Scientist: The surface this binder is to cover is a mostly helical face of CdiI, an immunity protein from Gammaproteobacteria, where acidic, polar and hydrophobic side chains mingle. The binder is a nanobody, and both chains are numbered sequentially, with no antibody scheme.

Target: MKDFINIHDYIISSEIVGDWDGQEEEVTDRINSMIHQAYNMFPEDVSTESAEKLFDELWAAVAGQEFVIEAEYDELESWLDTFVRQKLDEIEYD

Starting nanobody: QVQLQESGGGTVQPGGSLKLSCSAAPEIAARAKQMGWFRQAPGQEREFVAGIYWREGYAYYADSVKGRFTISRDNAMNAVYLQMNSVKAEDTAVYYCAATTSSFILRSSEEYDYWGQGTQVTVSS

Co-folded model of the target and the binder:
Amino acid sequence: MKDFINIHDYIISSEIVGDWDGQEEEVTDRINSMIHQAYNMFPEDVSTESAEKLFDELWAAVAGQEFVIEAEYDELESWLDTFVRQKLDEIEYD
Amino acid sequence: QVQLQESGGGTVQPGGSLKLSCSAAPEIAARAKQMGWFRQAPGQEREFVAGIYWREGYAYYADSVKGRFTISRDNAMNAVYLQMNSVKAEDTAVYYCAATTSSFILRSSEEYDYWGQGTQVTVSS
Repeated sequence: MKDFINIHDYIISSEIVGDWDGQEEEVTDRINSMIHQAYNMFPEDVSTESAEKLFDELWAAVAGQEFVIEAEYDELESWLDTFVRQKLDEIEYD
Repeated sequence: QVQLQESGGGTVQPGGSLKLSCSAAPEIAARAKQMGWFRQAPGQEREFVAGIYWREGYAYYADSVKGRFTISRDNAMNAVYLQMNSVKAEDTAVYYCAATTSSFILRSSEEYDYWGQGTQVTVSS
């Protein structure tokens, strides 16, 4: 259930984002922002297993990808909304 | 007018502590996803101090205040706070409470939608 998901367990540090030529904090902020948005989109009955799968897939989709820093905030927000909706349809019925 | 209202500013000695409060009008509290504190010293741009996710409670800070300042919120009171410890002369500024409807961590004043009128903090020996 959503109330059992501690979002602080999924917040990342700049140590794991790799080299971004001085933009590591911004990349970290953007990824953590996406984690917060995804959390807010979870249905109340989401399982911890499904949430973990989604967060893992989100990381796989954004790690090292230049669009994370190159996109405008509203473009990134829209991309994330689409990503989360598709993933919730795929994994919450596992 | 619907506003954010700061309080708790004043004069404090170096190394001392001060707690700022911000009261959010109900319609701002209902819309905001994040609250934050900014500050502006004379002749400088408004600079980010601390932010917090209103519902989740995750806090983040400017490097210059990490370990000394703590942001917190009380959703029942529609309030956000800034506990300032180990203050330095460079902390002297007008402190502004701010709110945004964005889910994205924003450290730039241009990205915040709602603002208080500010409260003066003066660190003097």

Colleague: Every structure and binding outcome here is predicted rather than measured. Each design is compared with the incumbent, the best so far. That is initially the starting nanobody, which has no dependable placement on the target.

Scientist: Are Tyr53→Gln and Glu56→Tyr, together in the binder's CDR2 loop, an upgrade?

Colleague: No, a predicted downgrade. The pair moves an aromatic ring along the loop and removes a negative charge, but neither version docks convincingly, so contacts can't explain the loss.

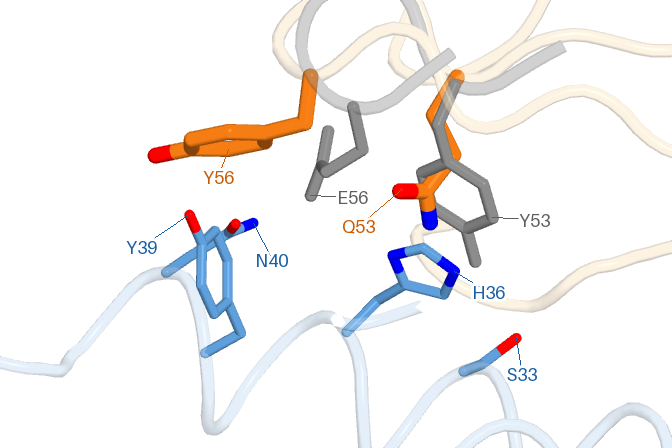
Tyr53→Gln and Glu56→Tyr near target Ser33, His36, Tyr39 and Asn40, with old side chains gray, new ones orange and target residues blue. Here and below, any dashes link polar atoms that lie close in one sampled model; the text counts only contacts that most of the models share.

Scientist: Is the Phe104→Ala variant, in CDR3, a stronger binder than the incumbent?

Colleague: No, weaker in the prediction. A large hydrophobic ring shrinks to a methyl group, perhaps leaving less to bury, though both placements are too uncertain to tell.

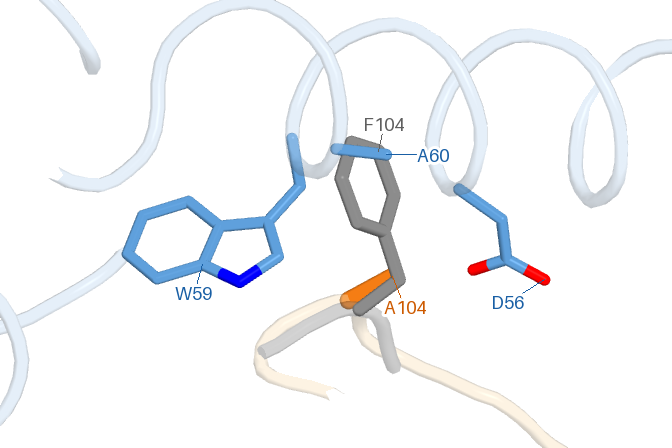
Phe104→Ala near target Asp56, Trp59 and Ala60, with the old binder laid onto the new pose.

Scientist: Would Glu56→Met leave binding unaffected?

Colleague: No, predicted binding drops. Methionine offers similar reach without the charge, but the binder still finds no settled position, so the cause is unclear.

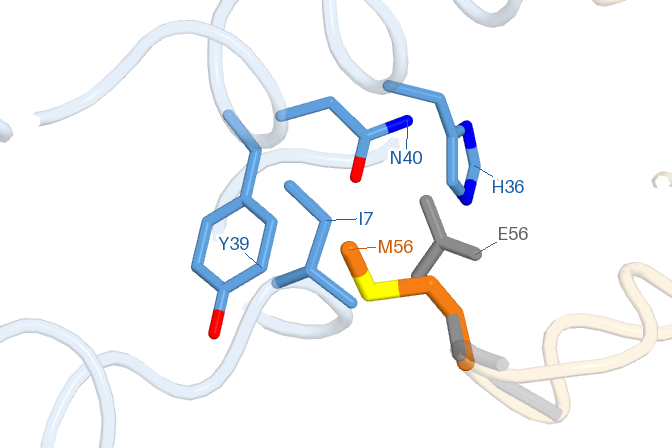
Glu56→Met near target Ile7, His36, Tyr39 and Asn40.

Scientist: Is Ile28→Val in CDR1, combined with Ser103→Leu in CDR3, an upgrade?

Colleague: Yes, a large predicted upgrade, and this becomes the incumbent. The binder now has a defined position, with Leu103 resting against target Gln37 and Asn40. Leucine can cover the carbon portions of those polar side chains better than serine. Binder Val28 makes no consistent contact, which points toward the leucine, but the mutations arrive together and neither can claim the credit.

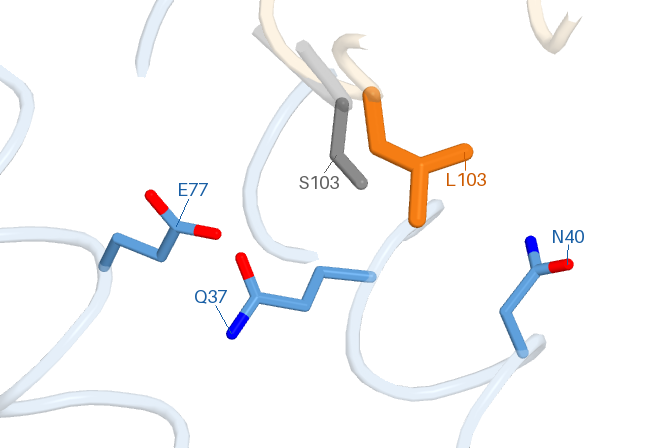
Ser103→Leu near target Gln37, Asn40 and Glu77.

Scientist: With those two kept, does Tyr53→Gln alone make a stronger binder?

Colleague: No, a much weaker one by prediction. Binder Tyr53 lies against target His36, and with glutamine the complex loses its defined arrangement. A broad, rigid ring probably supports the histidine better than a flexible amide.

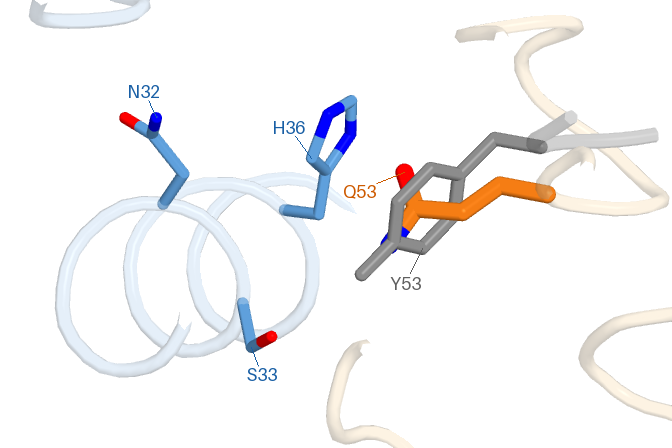
Tyr53→Gln near target Asn32, Ser33 and His36.

Scientist: Would Ile105→Tyr, in CDR3, leave binding unaffected?

Colleague: No, modelled binding drops sharply. Binder Ile105 touches target Asp29, while its backbone hydrogen-bonds to target Ser33. With tyrosine the docking becomes unreliable. The bulkier ring may not fit where the backbone runs so close to the target.

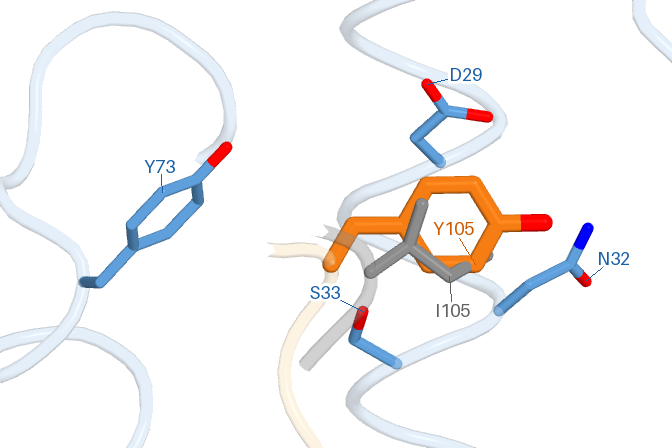
Ile105→Tyr near target Asp29, Asn32, Ser33 and Tyr73.

Scientist: Is Leu103→Ser plus Phe104→Tyr an upgrade?

Colleague: No, a predicted downgrade. Binder Phe104 nestles among target Ser33, Met34, Tyr73, Leu76 and Glu77. Tyrosine keeps all of that and adds a hydrogen bond to target Gln37. Meanwhile, binder Ser103 still touches Gln37 but falls short of target Asn40, and binder Glu56 loses its hydrogen bond to that asparagine. Losing hold of Asn40 may outweigh the new bond, though the mutations can't be judged separately.

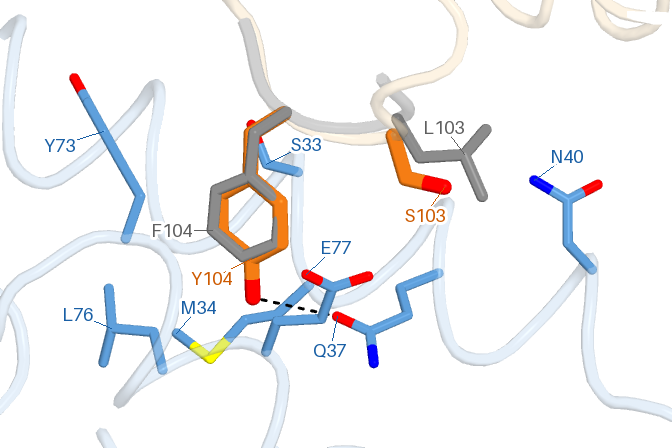
Leu103→Ser and Phe104→Tyr near target Met34, Gln37, Asn40, Tyr73 and Leu76.

Scientist: Does the Glu56→Asn variant bind more strongly than the incumbent?

Colleague: No, far more weakly, the prediction says. Binder Glu56 stretches along target Ile7, His36 and Tyr39 and hydrogen-bonds to Asn40, while its backbone bonds to target His8. Asparagine leaves the binder without a trustworthy placement. Shorter and neutral, it probably can't span the same partners.

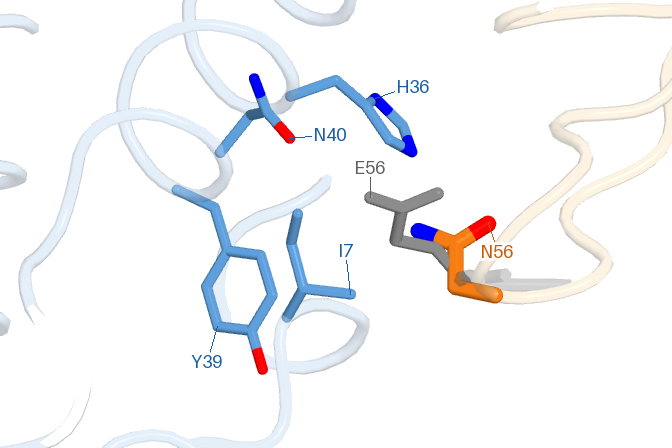
Glu56→Asn near target Ile7, His36, Tyr39 and Asn40.

Scientist: Would Phe104→Lys with Ile105→Glu leave binding unaffected?

Colleague: No, expected binding falls steeply, and the docking loses definition. Binder position 104 trades a ring for a charge beside target Met34 and Leu76, while position 105 brings an acid to where isoleucine touched target Asp29. Either could be costly, since burying a charge strips away its water and like charges repel.

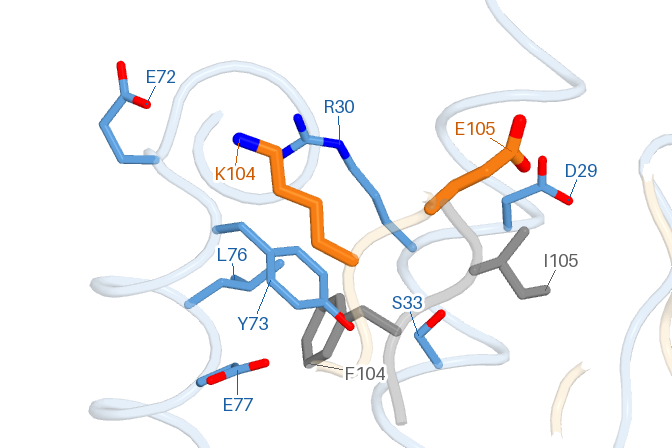
Phe104→Lys and Ile105→Glu near target Asp29, Ser33, Tyr73, Leu76 and Glu77.

Scientist: Are Leu103→Phe and Phe104→Asp an upgrade?

Colleague: No, a large predicted downgrade, with no reliable binding arrangement left. Aspartate seems ill suited to replace a ring lying against target Met34 and Leu76, especially with target Glu77 alongside. Whether phenylalanine alone could take over the leucine's contacts with target Gln37 and Asn40 stays open.

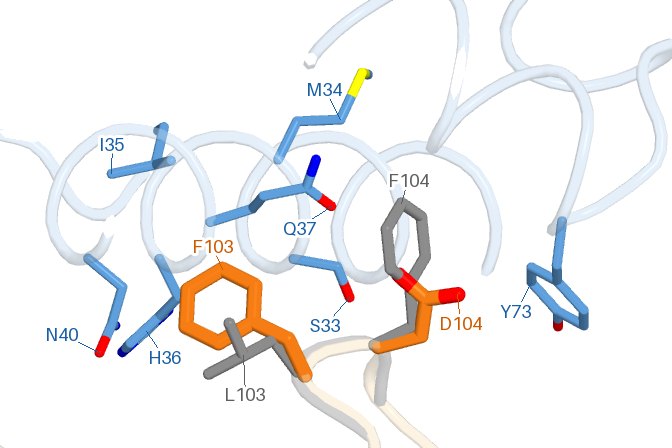
Leu103→Phe and Phe104→Asp near target Ser33, Met34, Gln37, Asn40 and Tyr73, with the variant laid onto the earlier design's pose.

Scientist: Is the Ile105→Ser variant a stronger binder?

Colleague: No, it is predicted to be much weaker. Serine could in principle keep the backbone bond to target Ser33, yet the binder no longer settles. Since a smaller side chain fares as poorly as a larger one, isoleucine's branched, nonpolar shape may be what seats the loop against target Asp29.

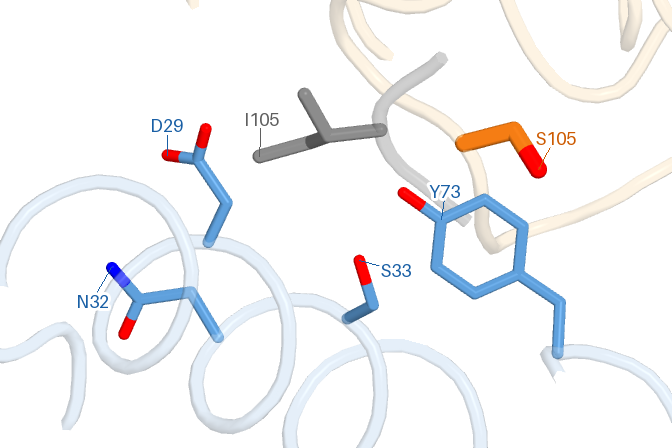
Ile105→Ser near target Asp29, Asn32, Ser33 and Tyr73.

Scientist: Would Tyr53→Asn leave binding unaffected?

Colleague: No, computed binding drops a long way. Asparagine only grazes target His36, where tyrosine made real contact. Binder Glu56 also loses target Ile7 and the backbone bond to His8, and binder Lys66, in the framework, loses its salt bridge to target Glu25. A new contact between binder Leu103 and target Glu77 doesn't compensate. The ring apparently helps position the wider interface.

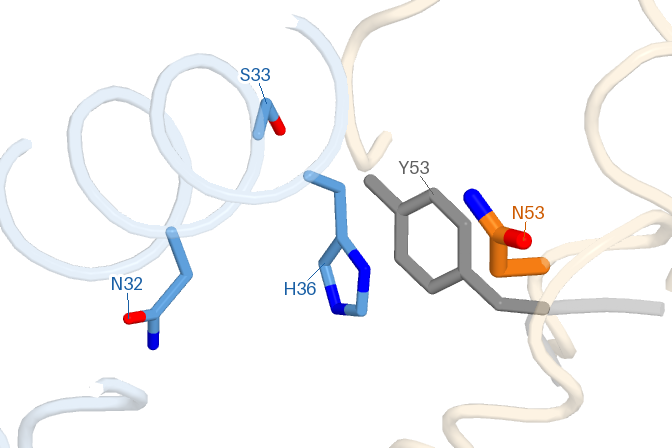
Tyr53→Asn near target Asn32, Ser33 and His36.

Scientist: Is Leu106→Tyr, in CDR3, an upgrade?

Colleague: Yes, a predicted upgrade, and it is carried forward as the incumbent. Both side chains lean on target Tyr73, so no new partner explains the gain. Two aromatic rings may simply fit together better than a ring and a leucine.

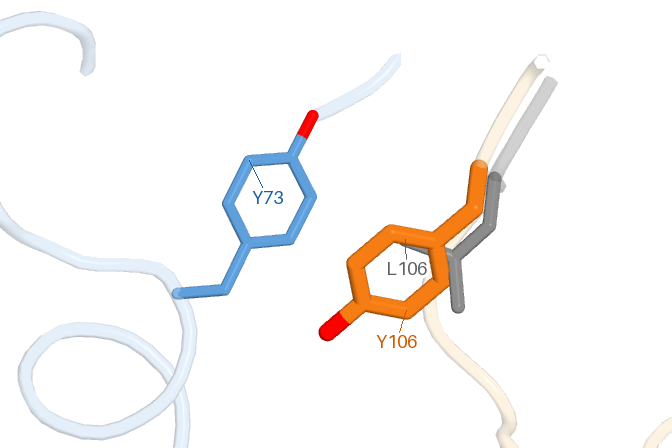
Leu106→Tyr beside target Tyr73.

Scientist: On that background, does Ile105→Arg give a stronger binder?

Colleague: No, far weaker in the model. Arginine might look like a partner for target Asp29, but the isoleucine's contact there and its backbone bond to target Ser33 give way to an uncertain placement. Fit seems to matter more here than complementary charge.

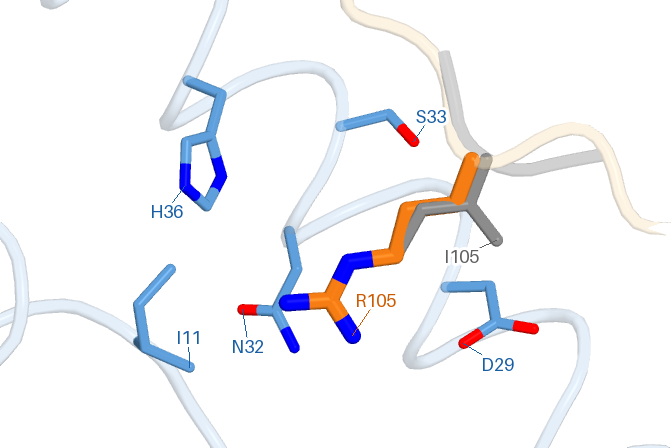
Ile105→Arg near target Ile11, Asp29, Asn32, Ser33 and His36.

Scientist: Would Glu56→Ser leave binding unaffected?

Colleague: No, predicted binding drops heavily. Serine hydrogen-bonds to target His36 and, through its backbone, to His8, but gives up glutamate's snug contact with target Ile7, His36 and Tyr39 and the bond to Asn40. Binder Arg55 picks up target Tyr39 and a salt bridge to Asp3, while binder Arg107 loses close contact with target Glu25. The new polar links apparently can't replace the longer side chain.

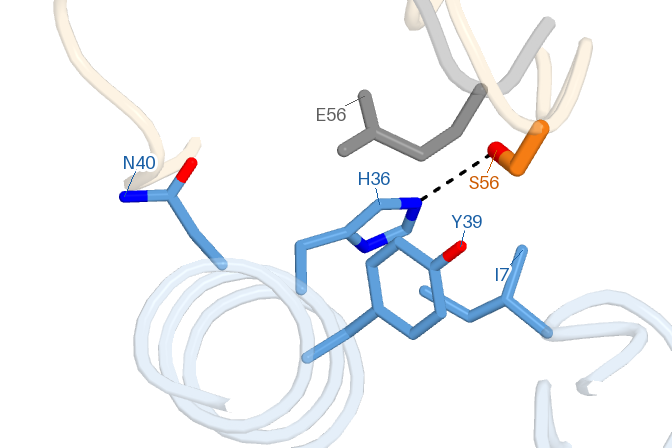
Glu56→Ser near target Ile7, His36, Tyr39 and Asn40.

Scientist: Is Glu56→Pro an upgrade?

Colleague: No, a large predicted downgrade, and the binder's position becomes doubtful. Proline can't reproduce glutamate's reach to target Tyr39 and Asn40. It also restricts the backbone and lacks an amide hydrogen, which may disturb the loop further.

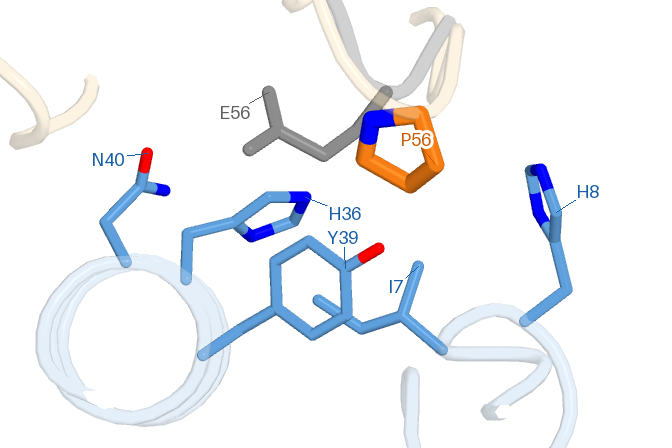
Glu56→Pro near target Ile7, His8, His36, Tyr39 and Asn40.

Scientist: Is the Glu56→Gly variant a stronger binder than the incumbent?

Colleague: No, much weaker as modelled, again without dependable docking. Glycine has no side chain to lay against target Ile7, His36 and Tyr39. With flexible glycine and rigid proline both losing, the missing glutamate contacts are the likelier common cause.

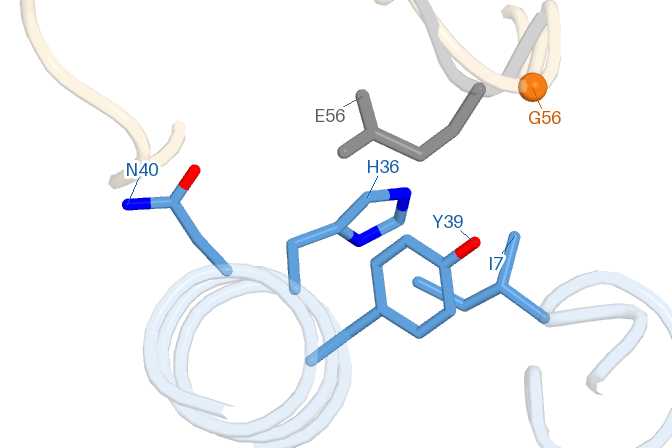
Glu56→Gly near target Ile7, His36, Tyr39 and Asn40.

Scientist: Would Phe104→Trp leave binding unaffected?

Colleague: No, predicted binding rises, and this design takes over as incumbent. Tryptophan keeps phenylalanine's contacts with target Ser33, Met34, Tyr73, Leu76 and Glu77 and adds a hydrogen bond to Gln37. Its larger ring system carries an NH donor, which plausibly suits a hydrophobic patch with a polar rim. Binder Tyr104 also bonded to Gln37, but that design lacked Leu103.

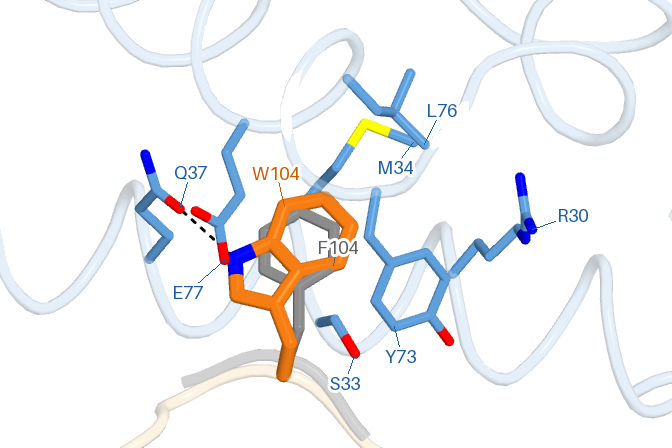
Phe104→Trp near target Ser33, Met34, Gln37, Tyr73, Leu76 and Glu77.

Scientist: With tryptophan in place, is Glu56→Ser an upgrade?

Colleague: No, a predicted downgrade, though a smaller one than before. Serine keeps the backbone bond to target His8 and bonds to His36, but again sacrifices glutamate's contact with target Ile7, Tyr39 and Asn40. Binder Arg55 gains a salt bridge to target Asp3 and both touches and hydrogen-bonds to Tyr39, which seems only partial compensation.

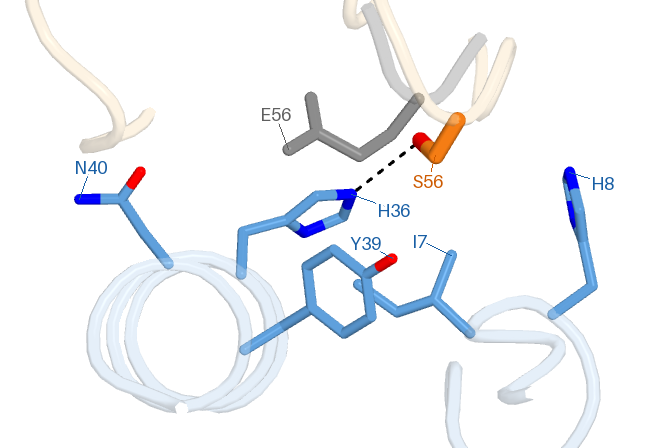
Glu56→Ser near target Ile7, His8, His36, Tyr39 and Asn40.

Scientist: Which design comes out best overall?

Colleague: The one carrying Ile28→Val, Ser103→Leu, Phe104→Trp and Leu106→Tyr. It is predicted to bind far better than the start, with a confidently modelled interface.

Final nanobody: QVQLQESGGGTVQPGGSLKLSCSAAPEVAARAKQMGWFRQAPGQEREFVAGIYWREGYAYYADSVKGRFTISRDNAMNAVYLQMNSVKAEDTAVYYCAATTSLWIYRSSEEYDYWGQGTQVTVSS

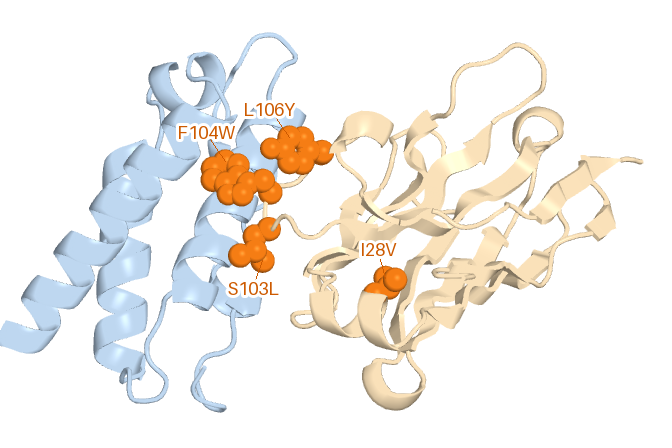
The whole final complex, with the target pale blue, the binder pale orange and the side chains that differ from the start as orange spheres.

Scientist: So what does this target want from a binder?

Colleague: In CDR3, the predictions favor a large aromatic at binder position 104, best of all tryptophan among those tried, covering target Met34, Tyr73 and Leu76 while bonding to Gln37. They favor isoleucine at 105, against target Asp29 with backbone bonds to Ser33 and Tyr73, and tyrosine at 106, against that same Tyr73. Leucine at 103, beside target Asn40, belongs to the favored combination, though its effect is never isolated.

In CDR2, they favor tyrosine at 53 against target His36, and glutamate at 56, long enough to lie along target Ile7, His36 and Tyr39 and bond to Asn40.

Other modelled contacts go untested by mutation. Binder Tyr58 meets target Ile11, Asn32 and His36. Binder Arg107 forms salt bridges with target Glu25 and Asp29, and binder Lys66 with Glu25, although binder Asp63 sits close to that same acid and may repel it.

The predictions argue against amides at 53, shorter side chains at 56, and bulky, small polar or charged replacements at 105. Alanine at 104 also loses, as do both paired designs that put a charge there. Above all, they disfavor giving up a close-fitting side chain merely to gain a hydrogen bond or salt bridge.